The target is YxiS from Bacillales: MSRKDIEEQIIRDYERDEHMMILVFAQWCVNHDLDPHEVYLRAYPQQAANPALQQAITLTVSKDESDEILDDTLLGVLSLFGNEELAFVVTEEMQNRKKN

The starting antibody Fv, numbered sequentially along each chain (H: marks heavy-chain residues, L: light-chain residues, and target residues have no prefix), is: VH: QVQLVQSGAEVKKPGASVKVSCKASGYKSTLQIINWVRQATGQGLEWMGWILLRADLSGYAQKFQGRVTMTRNTSISTAYMELSSLRSEDTAVYYCARANLSSEGLALAYWGQGTTVTVSS VL: QSVLTQPPSVSAAPGQKVTISCSGSSSNSLGNLVSWYQQLPGTAPKLLIYDNNKRPSGIPDRFSGSKSGTSATLGITGLQTGDEADYYCGTPDSSRKEIEVFGGGTKLTVL

Predicted starting complex, target first:
């Protein structure tokens, strides 16, 4: 196995692992009447498309059909994958919900 | 009542593969993330990976990358873990486990009964 | 080498208090998501503590958890012979992208 083959396998594995984080995030957004795409763009304003986000959105269900996803659970998942930009944005949304 | 029911014990020869099933019942969550954890006799717990029941999304611990495949059959709420190229060191009890995201977060709140896999010549 | 370090065994008499430690490593300094699991002989693990110090429904308050710095502690008061089991700490590991890594386990003997 070449160095290039090893590196490509590592990249594919990493991308697959991010999908769980993005799915939890997307469903959390739906559960709070937020558009996951709009919230994601606030964290990454230069990103025109994210295939993992698009896939995750298609997999979400209405909030009436979903289990509650706790705020701390989402933050834990985002920390697991090192996604500090998104963690910051969702924290702002969590704070706004408490003010209302 | 949440339940995870696993398939029965298996005896395999070195070099073979084993496929363990885990049927989930008693809840309605569409984000059913099934974790697999194994435990060799007299040893500790070892996390192997996860799979989402509703889609082919999974992640594996680096130690098992290349030998483990996690699959699912959504219509019967069942997850599968297949471990190939078995060695005697793979003799263990294999557990499936699930987090309850609405209360215990990422902690593994629900466990199957375990499936004993014995690898011997 | 376990990512999380636990003593291999502890013991105490019925009615006494015992603590079990779980130490992080350079690759995992423990965060706010430490869990503790009890494994009675011949059974699957059972969740005792999540998020460092919270108890699931049905777990008596004589089981407690705490965390200080890179070390977490499970406390058991009013020790009973039925508490004799293996105990594991667990936490997510961001460096490995693993939802749970476990300590090596601690055997509690009630004498």
């Amino acid at each position: 196995m070449s160095r290039k083959d090893i590196e490509e396998q590592i990249i594919r594995d990493y991308e697959r692992d991010e999908h769980m984080m993005i799915l939890v995030f997307a469903q959390w957004c739906v559960n709070h009447d937020l558009d996951p795409h709009e919230v994601y763009l606030r964290a990454y304003p230069q990103q025109a498309a994210n295939p993992a986000l698009q896939q995750a959105i298609t997999l979400t269900v209405s909030k009436d059909e979903s289990d509650e996803i706790l705020d701390d659970t989402l933050l834990g998942v985002l920390s697991l994958f090192g996604n500090e930009e998104l963690a910051f944005v969702v924290t702002e949304e969590m704070q706004n919900r408490k003010k209302n | 009542q949440v339940q995870l029911v696993q398939s029965g014990a298996e005896v395999k020869k070195p070099g073979a593969s084993v496929k363990v099933s885990c049927k989930a019942s008693g809840y309605k969550s569409t984000l059913q993330i099934i974790n697999w954890v194994r435990q060799a006799t007299g040893q500790g717990l070892e996390w192997m990976g996860w799979i989402l029941l509703r889609a082919d999304l999974s992640g594996y611990a680096q130690k098992f990358q290349g030998r483990v495949t996690m699959t699912r059959n959504t219509s019967i709420s069942t997850a599968y873990m297949e471990l190939s190229s078995l060695r005697s060191e793979d003799t263990a009890v294999y557990y499936c486990a699930r987090a309850n995201l609405s209360s215990e977060g990422l902690a593994l709140a629900y466990w199957g009964q375990g499936t004993t896999v014995t690898v011997s010549s | 080498q376990s990512v999380l370090t636990q003593p291999p065994s502890v013991s105490a008499a019925p009615g006494q208090k015992v603590t079990i430690s779980c130490s992080g490593s350079s690759s995992n300094s423990l965060g706010n998501l430490v869990s503790w699991y009890q494994q009675l002989p011949g059974t699957a693990p059972k969740l005792l503590i999540y998020d460092n110090n919270k108890r699931p429904s049905g777990i008596p308050d004589r089981f407690s958890g705490s965390k200080s710095g890179t070390s977490a502690t499970l406390g058991i008061t009013g020790l009973q012979t039925g508490d004799e089991a293996d105990y594991y700490c667990g936490t997510p590991d961001s460096s490995r992208k693993e939802i749970e890594v476990f300590g090596g386990g601690t055997k509690l003997t009630v004498l």

Every structure and every effect on binding described here is a computer prediction, not a measurement.

## H:Ser103 and L:Arg96

What happens with isoleucine in place of H:Ser103, which grazes Leu70, and threonine in place of L:Arg96, which has no stable contact? The ranking holds level. The isoleucine still only grazes Leu70 and the threonine finds no partner, so both positions seem peripheral. Substitutions are kept only when a mutant ranks higher, so the starting design remains the incumbent.

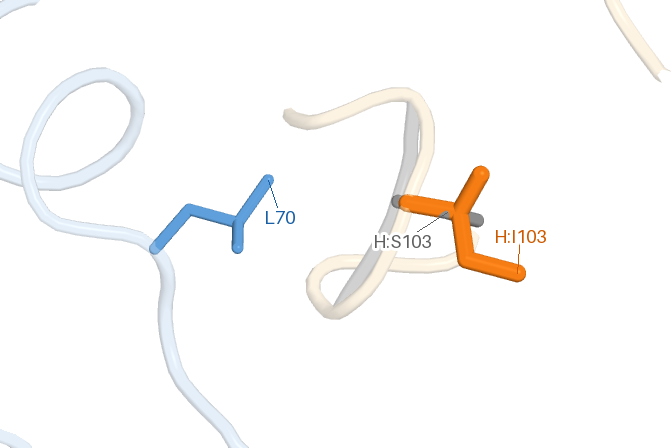
Isoleucine in place of H:Ser103 near Leu70, with the old side chain gray, the new one orange and the target blue. Each close-up shows one of several predicted models, with close polar atoms joined by dashes; some don't hold up in repeat predictions, and the text doesn't count them.

## H:Ser102

H:Ser102 rests against Glu68, so how does valine fare in its place? The modelled interface deteriorates. Valine lies against Asp67 instead, and neighbouring H:Leu101 loses its packing with Thr73. This acidic target loop may prefer a small polar partner.

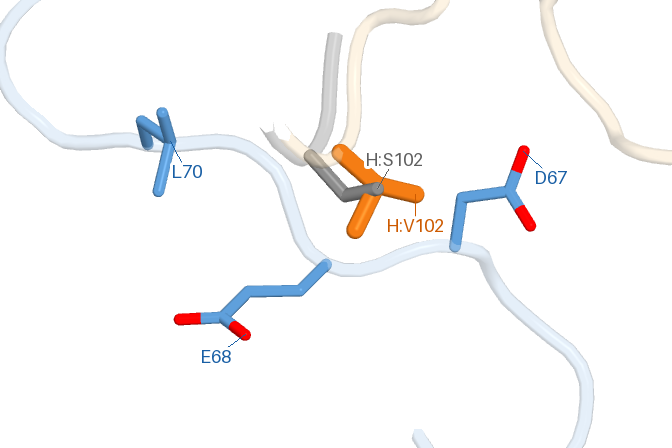
Valine in place of H:Ser102, with Asp67, Glu68 and Leu70.

## H:Ile33 and H:Arg54

H:Ile33 touches Met20, while H:Arg54 lies against Leu59 and hydrogen-bonds to its backbone. What about threonine in place of the isoleucine and tyrosine in place of the arginine? This mutant ranks lower. Neither newcomer holds a contact, and H:Leu52 leaves Leu23. Lost hydrophobic packing, the lost hydrogen bond or both could be responsible.

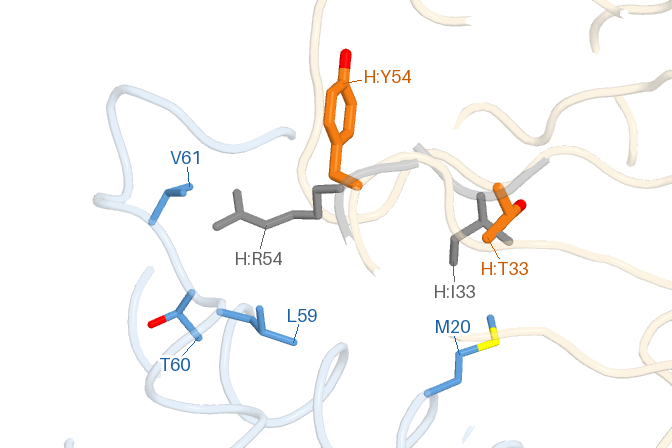
Threonine at H:33 and tyrosine at H:54, with Met20, Leu59, Thr60 and Val61.

## H:Trp50

H:Trp50 also leans on Met20. What does tyrosine do in its place? The ranking hardly moves. Tyrosine keeps the contact, suggesting that a smaller aromatic ring can also cradle the methionine, although H:Arg54 loses its hydrogen bond.

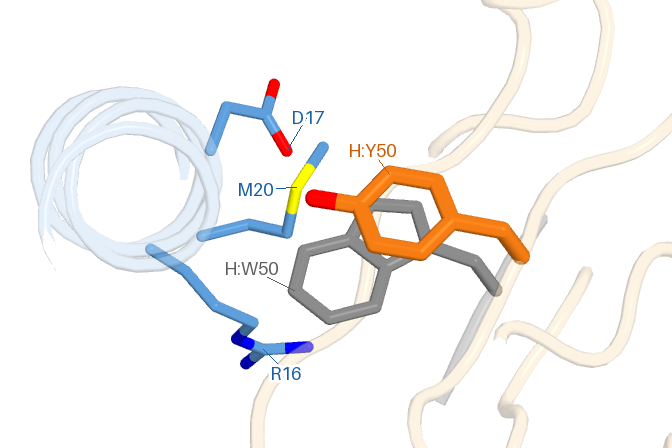
Tyrosine in place of H:Trp50, with Arg16, Asp17 and Met20.

## H:Thr30 and L:Ser94

H:Thr30 meets Val61, and L:Ser94 meets Leu80. What follows from phenylalanine in place of the first and arginine in place of the second? The mutant ranks alongside the incumbent. Both keep their partners, the phenylalanine adding Gln27 and the arginine Gly82. However, H:Leu31 gives up Gln27 and H:Ser29 its packing with Asp67, so gains and losses may cancel.

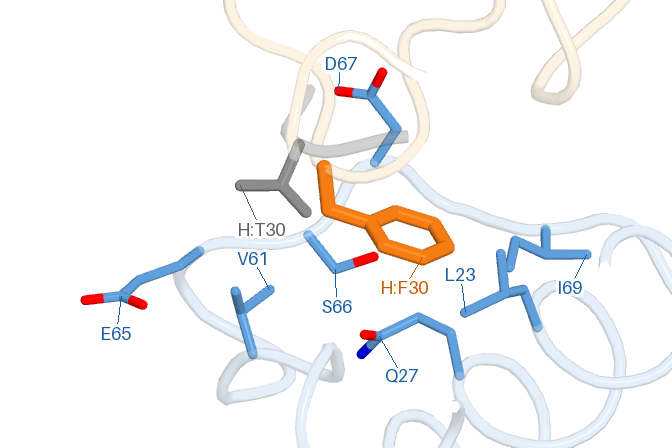
Phenylalanine in place of H:Thr30, amid target residues including Gln27, Val61 and Asp67.

## H:Leu52 and H:Leu57

H:Leu52 and H:Leu57 contact the helical residues Leu23 and His19, respectively. What if valine stands in place of H:Leu52 and glutamine in place of H:Leu57? The design ranks lower. Both contacts survive, but the hydrogen bond from H:Arg54 to Leu59 is among the losses elsewhere. Shorter or more polar side chains may support this binder loop less well.

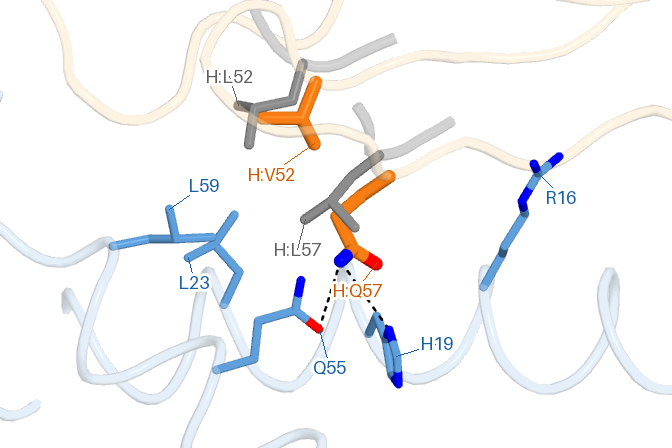
Valine at H:52 and glutamine at H:57, with His19, Leu23 and Leu59 among their neighbours.

## H:Ser58 and L:Pro92

H:Ser58 only brushes Arg16, as L:Pro92 does Leu80. How does the design respond to tyrosine in place of the serine and glutamate in place of the proline? Its standing is essentially unchanged. Both contacts become fuller, while L:Leu33 loses Gly76. Closer packing alone need not raise the rank.

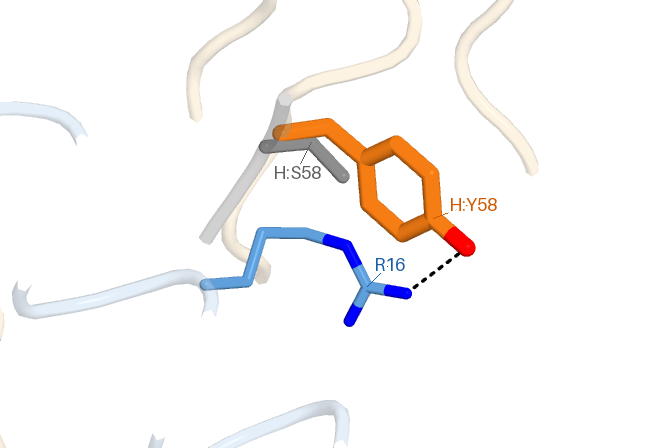
Tyrosine in place of H:Ser58, beside Arg16.

## H:Trp50 and L:Lys97

What comes of valine in place of both H:Trp50, which covers Met20, and L:Lys97, which lies along Phe81? The modelled interface deteriorates. H:Val50 holds no contact, and L:Val97 merely skims Asp13 and Arg16. Valine is probably too short to reach the former hydrophobic partners, though the two effects cannot be separated.

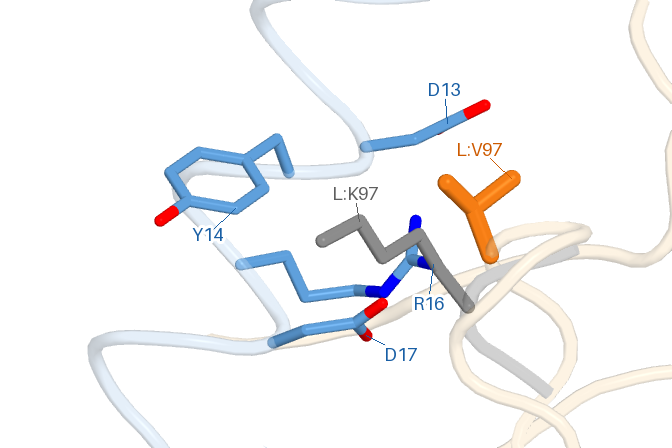
Valine in place of L:Lys97 near Asp13, Tyr14, Arg16 and Asp17, with the old binder overlaid on the new pose.

## H:Trp50 and H:Leu101

H:Leu101 sits against Thr73 and hydrogen-bonds to it through its own backbone. What if threonine takes its place, with methionine in place of H:Trp50, the partner of Met20? This mutant ranks far lower. No reliable arrangement of the complex emerges, so contacts cannot explain the drop. Disturbing two anchoring points at once is a plausible cause.

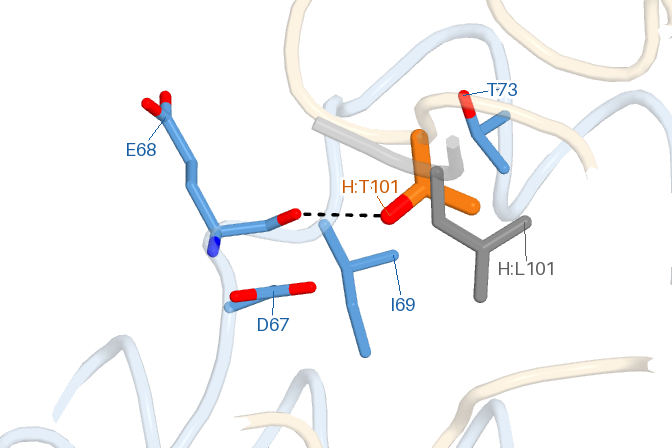
Threonine in place of H:Leu101, with Asp67, Glu68, Ile69 and Thr73.

## H:Ser102 again

How does phenylalanine do in place of H:Ser102, against Glu68? It ranks lower than the incumbent. The ring spans Asp67 and Glu68, but H:Ser29 loses its hydrogen bond to Asp67 and H:Leu101 its packing with Thr73. As with valine, hydrophobic bulk here seems ill suited to the acidic loop.

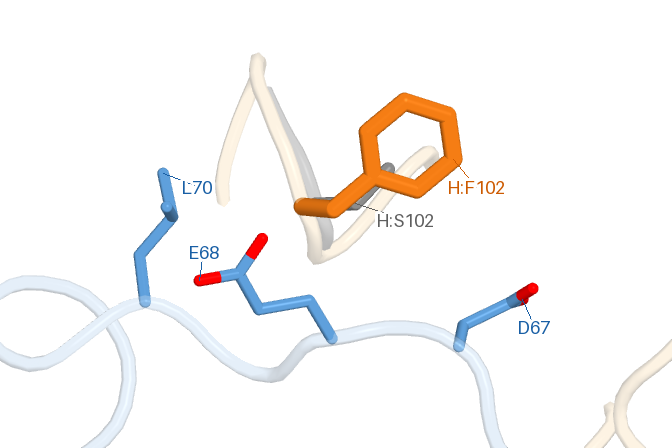
Phenylalanine in place of H:Ser102, with Asp67, Glu68 and Leu70.

## H:Ser58

Given that H:Ser58 lightly touches Arg16, what does alanine do in its place? The modelled interface is much the same. Alanine brushes Arg16 and Asp17. Since the tyrosine mutant also held level, this position appears tolerant.

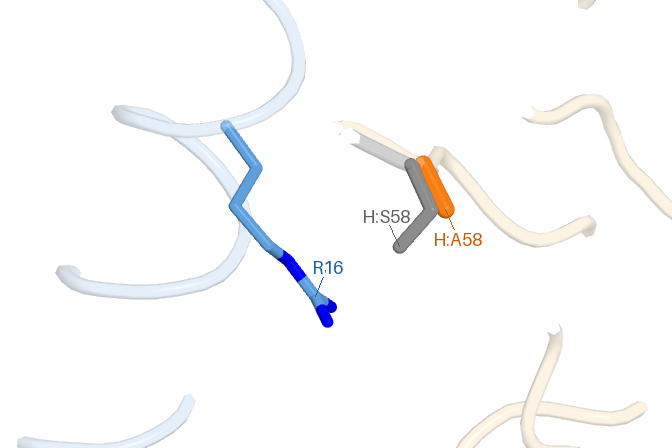
Alanine in place of H:Ser58, beside Arg16.

## H:Leu52 and H:Arg54

Take valine in place of H:Leu52, which touches Leu23, and phenylalanine in place of H:Arg54, which bonds to the Leu59 backbone. Where does this mutant rank? It comes out lower. Both new side chains meet Leu23, but phenylalanine cannot donate arginine's hydrogen bond, and H:Ser29 loses its bond to Asp67. New bonds elsewhere, to the backbones of Asp64 and Leu70, apparently do not compensate.

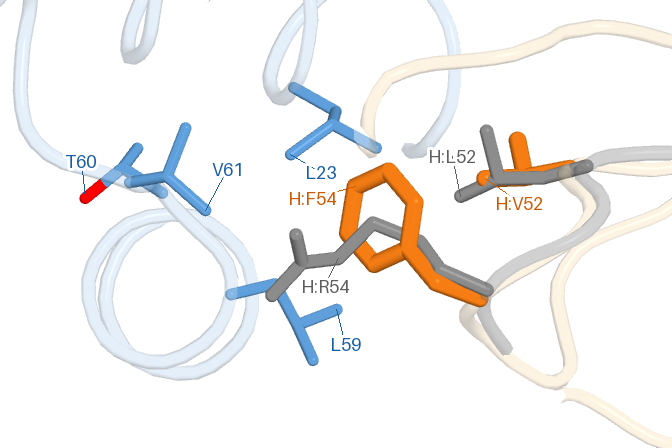
Valine at H:52 and phenylalanine at H:54, with Leu23, Leu59, Thr60 and Val61.

## H:Leu101 and H:Gly105

H:Leu101 presses against Thr73, which H:Gly105 scarcely reaches. What results from isoleucine in place of the leucine and tyrosine in place of the glycine? The modelled interface deteriorates. Tyrosine reaches Leu70 and Asp72, but isoleucine keeps only the backbone hydrogen bond to Thr73, and H:Ser102 loses its packing with Glu68. Either isoleucine's branching near the backbone or the bulky ring may unsettle the loop.

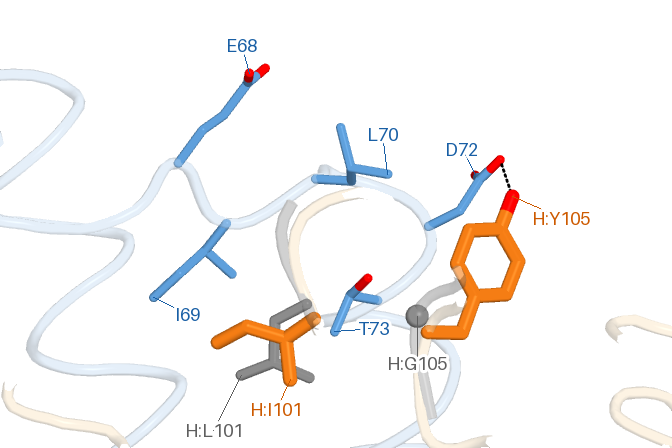
Isoleucine at H:101 and tyrosine at H:105, near Glu68, Leu70, Asp72 and Thr73.

## H:Gly105 and L:Ile99

And threonine in place of H:Gly105, at the fringe of Thr73, with phenylalanine in place of L:Ile99, which contacts Met20? The modelled interface improves, and this mutant becomes the incumbent, carrying both substitutions forward.

Threonine settles against Asp72 and Thr73, while phenylalanine reaches Met20, Leu80 and Phe81. Hydrogen bonds appear from H:Thr30 to Ser66 and between the backbones of H:Leu101 and Leu70, although some packing with Leu23, Leu59 and Gly76 is lost. The ring plausibly fills a hydrophobic patch and the threonine a small gap, but neither can be credited alone.

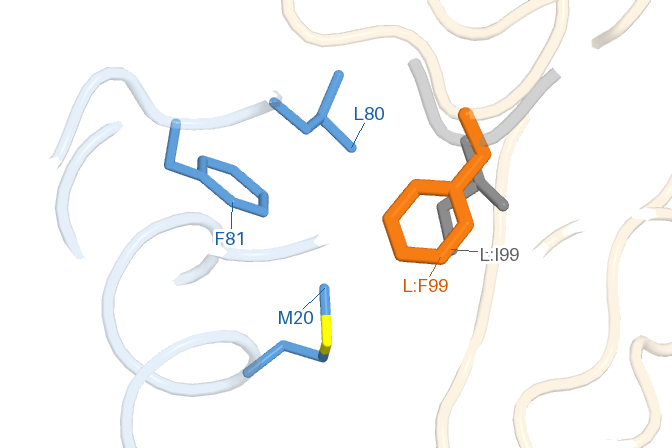
Phenylalanine in place of L:Ile99, with Met20, Leu80 and Phe81.

## H:Ile33 and H:Ala55

In the new incumbent, H:Ile33 contacts Met20 and H:Ala55 grazes Leu59. What about threonine in place of the first and glycine in place of the second? The design ranks far lower. Glycine still grazes Leu59, but threonine holds no contact, the binder shifts on the target, and H:Leu31 loses Val24 and Ile69. Both mutants with H:Thr33 rank lower, which suggests that isoleucine matters there, though glycine's flexibility may contribute.

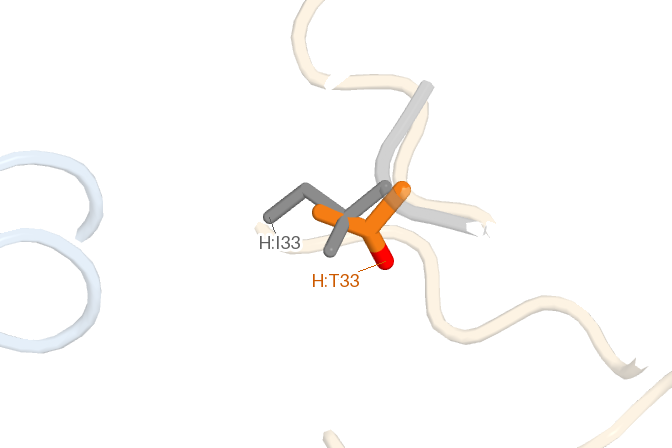
Threonine in place of H:Ile33, with the old binder overlaid on the new pose.

## H:Ser29

H:Ser29 hydrogen-bonds to the negatively charged Asp67. What does a positively charged lysine do in its place? The mutant ranks lower. Lysine forms no salt bridge and only skims Glu65 and Ser66. A short, well-placed hydroxyl seems to count for more here than opposite charge.

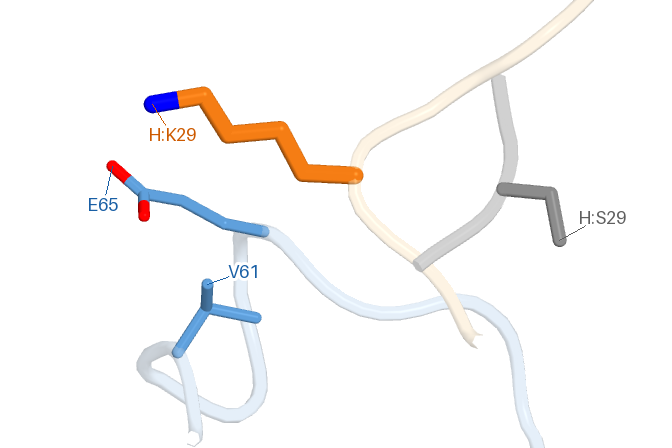
Lysine in place of H:Ser29 near Val61 and Glu65, with the old binder overlaid on the new pose.

## H:Lys28 and L:Lys97

H:Lys28 brushes Asp67, and L:Lys97 rests on Phe81. What follows from threonine in place of the former and arginine in place of the latter? The rank stays about level, and the incumbent stands. Threonine still brushes Asp67, while arginine keeps Phe81 and adds Tyr14 and a salt bridge to Asp17. The contacts do not explain why this brings no gain.

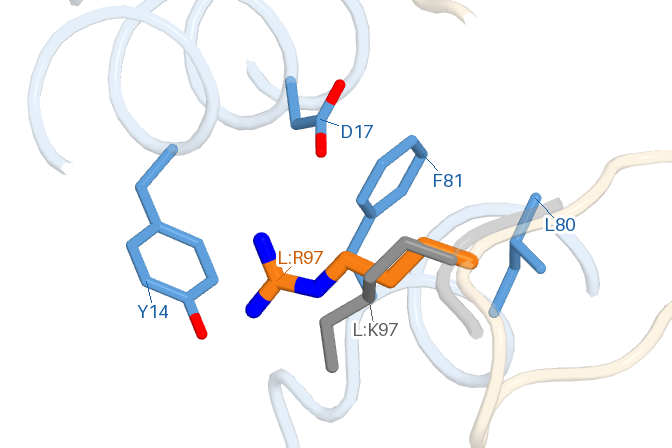
Arginine in place of L:Lys97, with Tyr14, Asp17, Leu80 and Phe81.

## H:Leu57

H:Leu57 lies against His19, so what does tyrosine do in its place? This mutant ranks higher and becomes the incumbent. Tyrosine keeps His19, extends to Gln55 and Leu59, and hydrogen-bonds to Gln55. The substitution stands alone and so earns the credit, probably because its ring bridges helical surfaces while its hydroxyl offers a polar link.

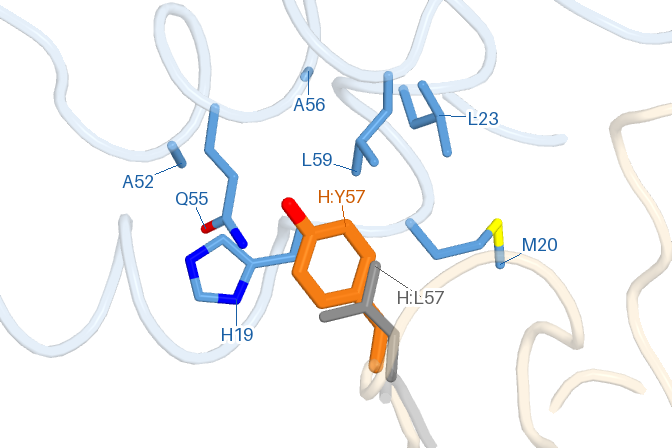
Tyrosine in place of H:Leu57, amid target residues including His19, Gln55 and Leu59.

## What YxiS wants from a binder

The best design carries H:Tyr57, H:Thr105 and L:Phe99. It ranks far higher than the start, and its interface is predicted with moderate confidence. Its sequence is: VH: QVQLVQSGAEVKKPGASVKVSCKASGYKSTLQIINWVRQATGQGLEWMGWILLRADYSGYAQKFQGRVTMTRNTSISTAYMELSSLRSEDTAVYYCARANLSSETLALAYWGQGTTVTVSS VL: QSVLTQPPSVSAAPGQKVTISCSGSSSNSLGNLVSWYQQLPGTAPKLLIYDNNKRPSGIPDRFSGSKSGTSATLGITGLQTGDEADYYCGTPDSSRKEFEVFGGGTKLTVL

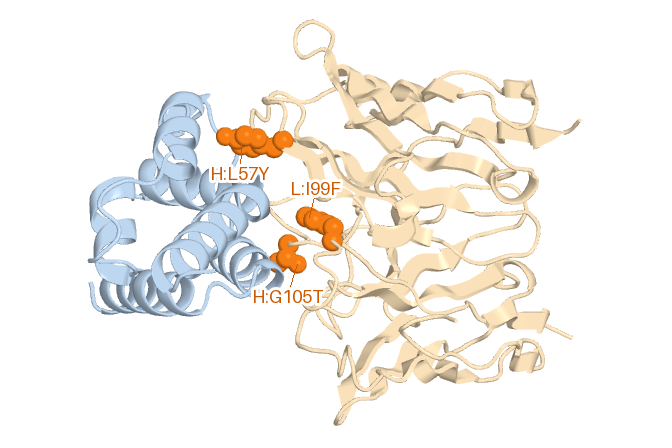
The final complex, with the target pale blue, the binder pale orange and the side chains that differ from the start as orange spheres.

The predictions favor a hydrophobic enclosure for Met20: isoleucine at H:33, an aromatic ring at H:50, and phenylalanine at L:99, whose gain is shared with threonine at H:105 beside Asp72. Nearby, they favor tyrosine at H:57 across His19, Gln55 and Leu59, and keeping arginine at H:54 by the Leu59 backbone. Leucines cover further helical surface, with H:31 on Leu23 and Val24, H:101 on Thr73, and H:106 on Gly76 and Val77. At the acidic loop, the preference is for small hydrogen-bonding side chains, with serines at H:29 and H:102 meeting Asp67 and Glu68.

The predictions argue against lysine at H:29 and hydrophobic residues at H:102. Less firmly, because the evidence comes from paired substitutions, they discourage threonine at H:33, a non-aromatic residue at H:50, valine at H:52, aromatics at H:54, and isoleucine or threonine at H:101. Added contacts at H:30, H:58, L:94 and L:97 bring no clear predicted benefit.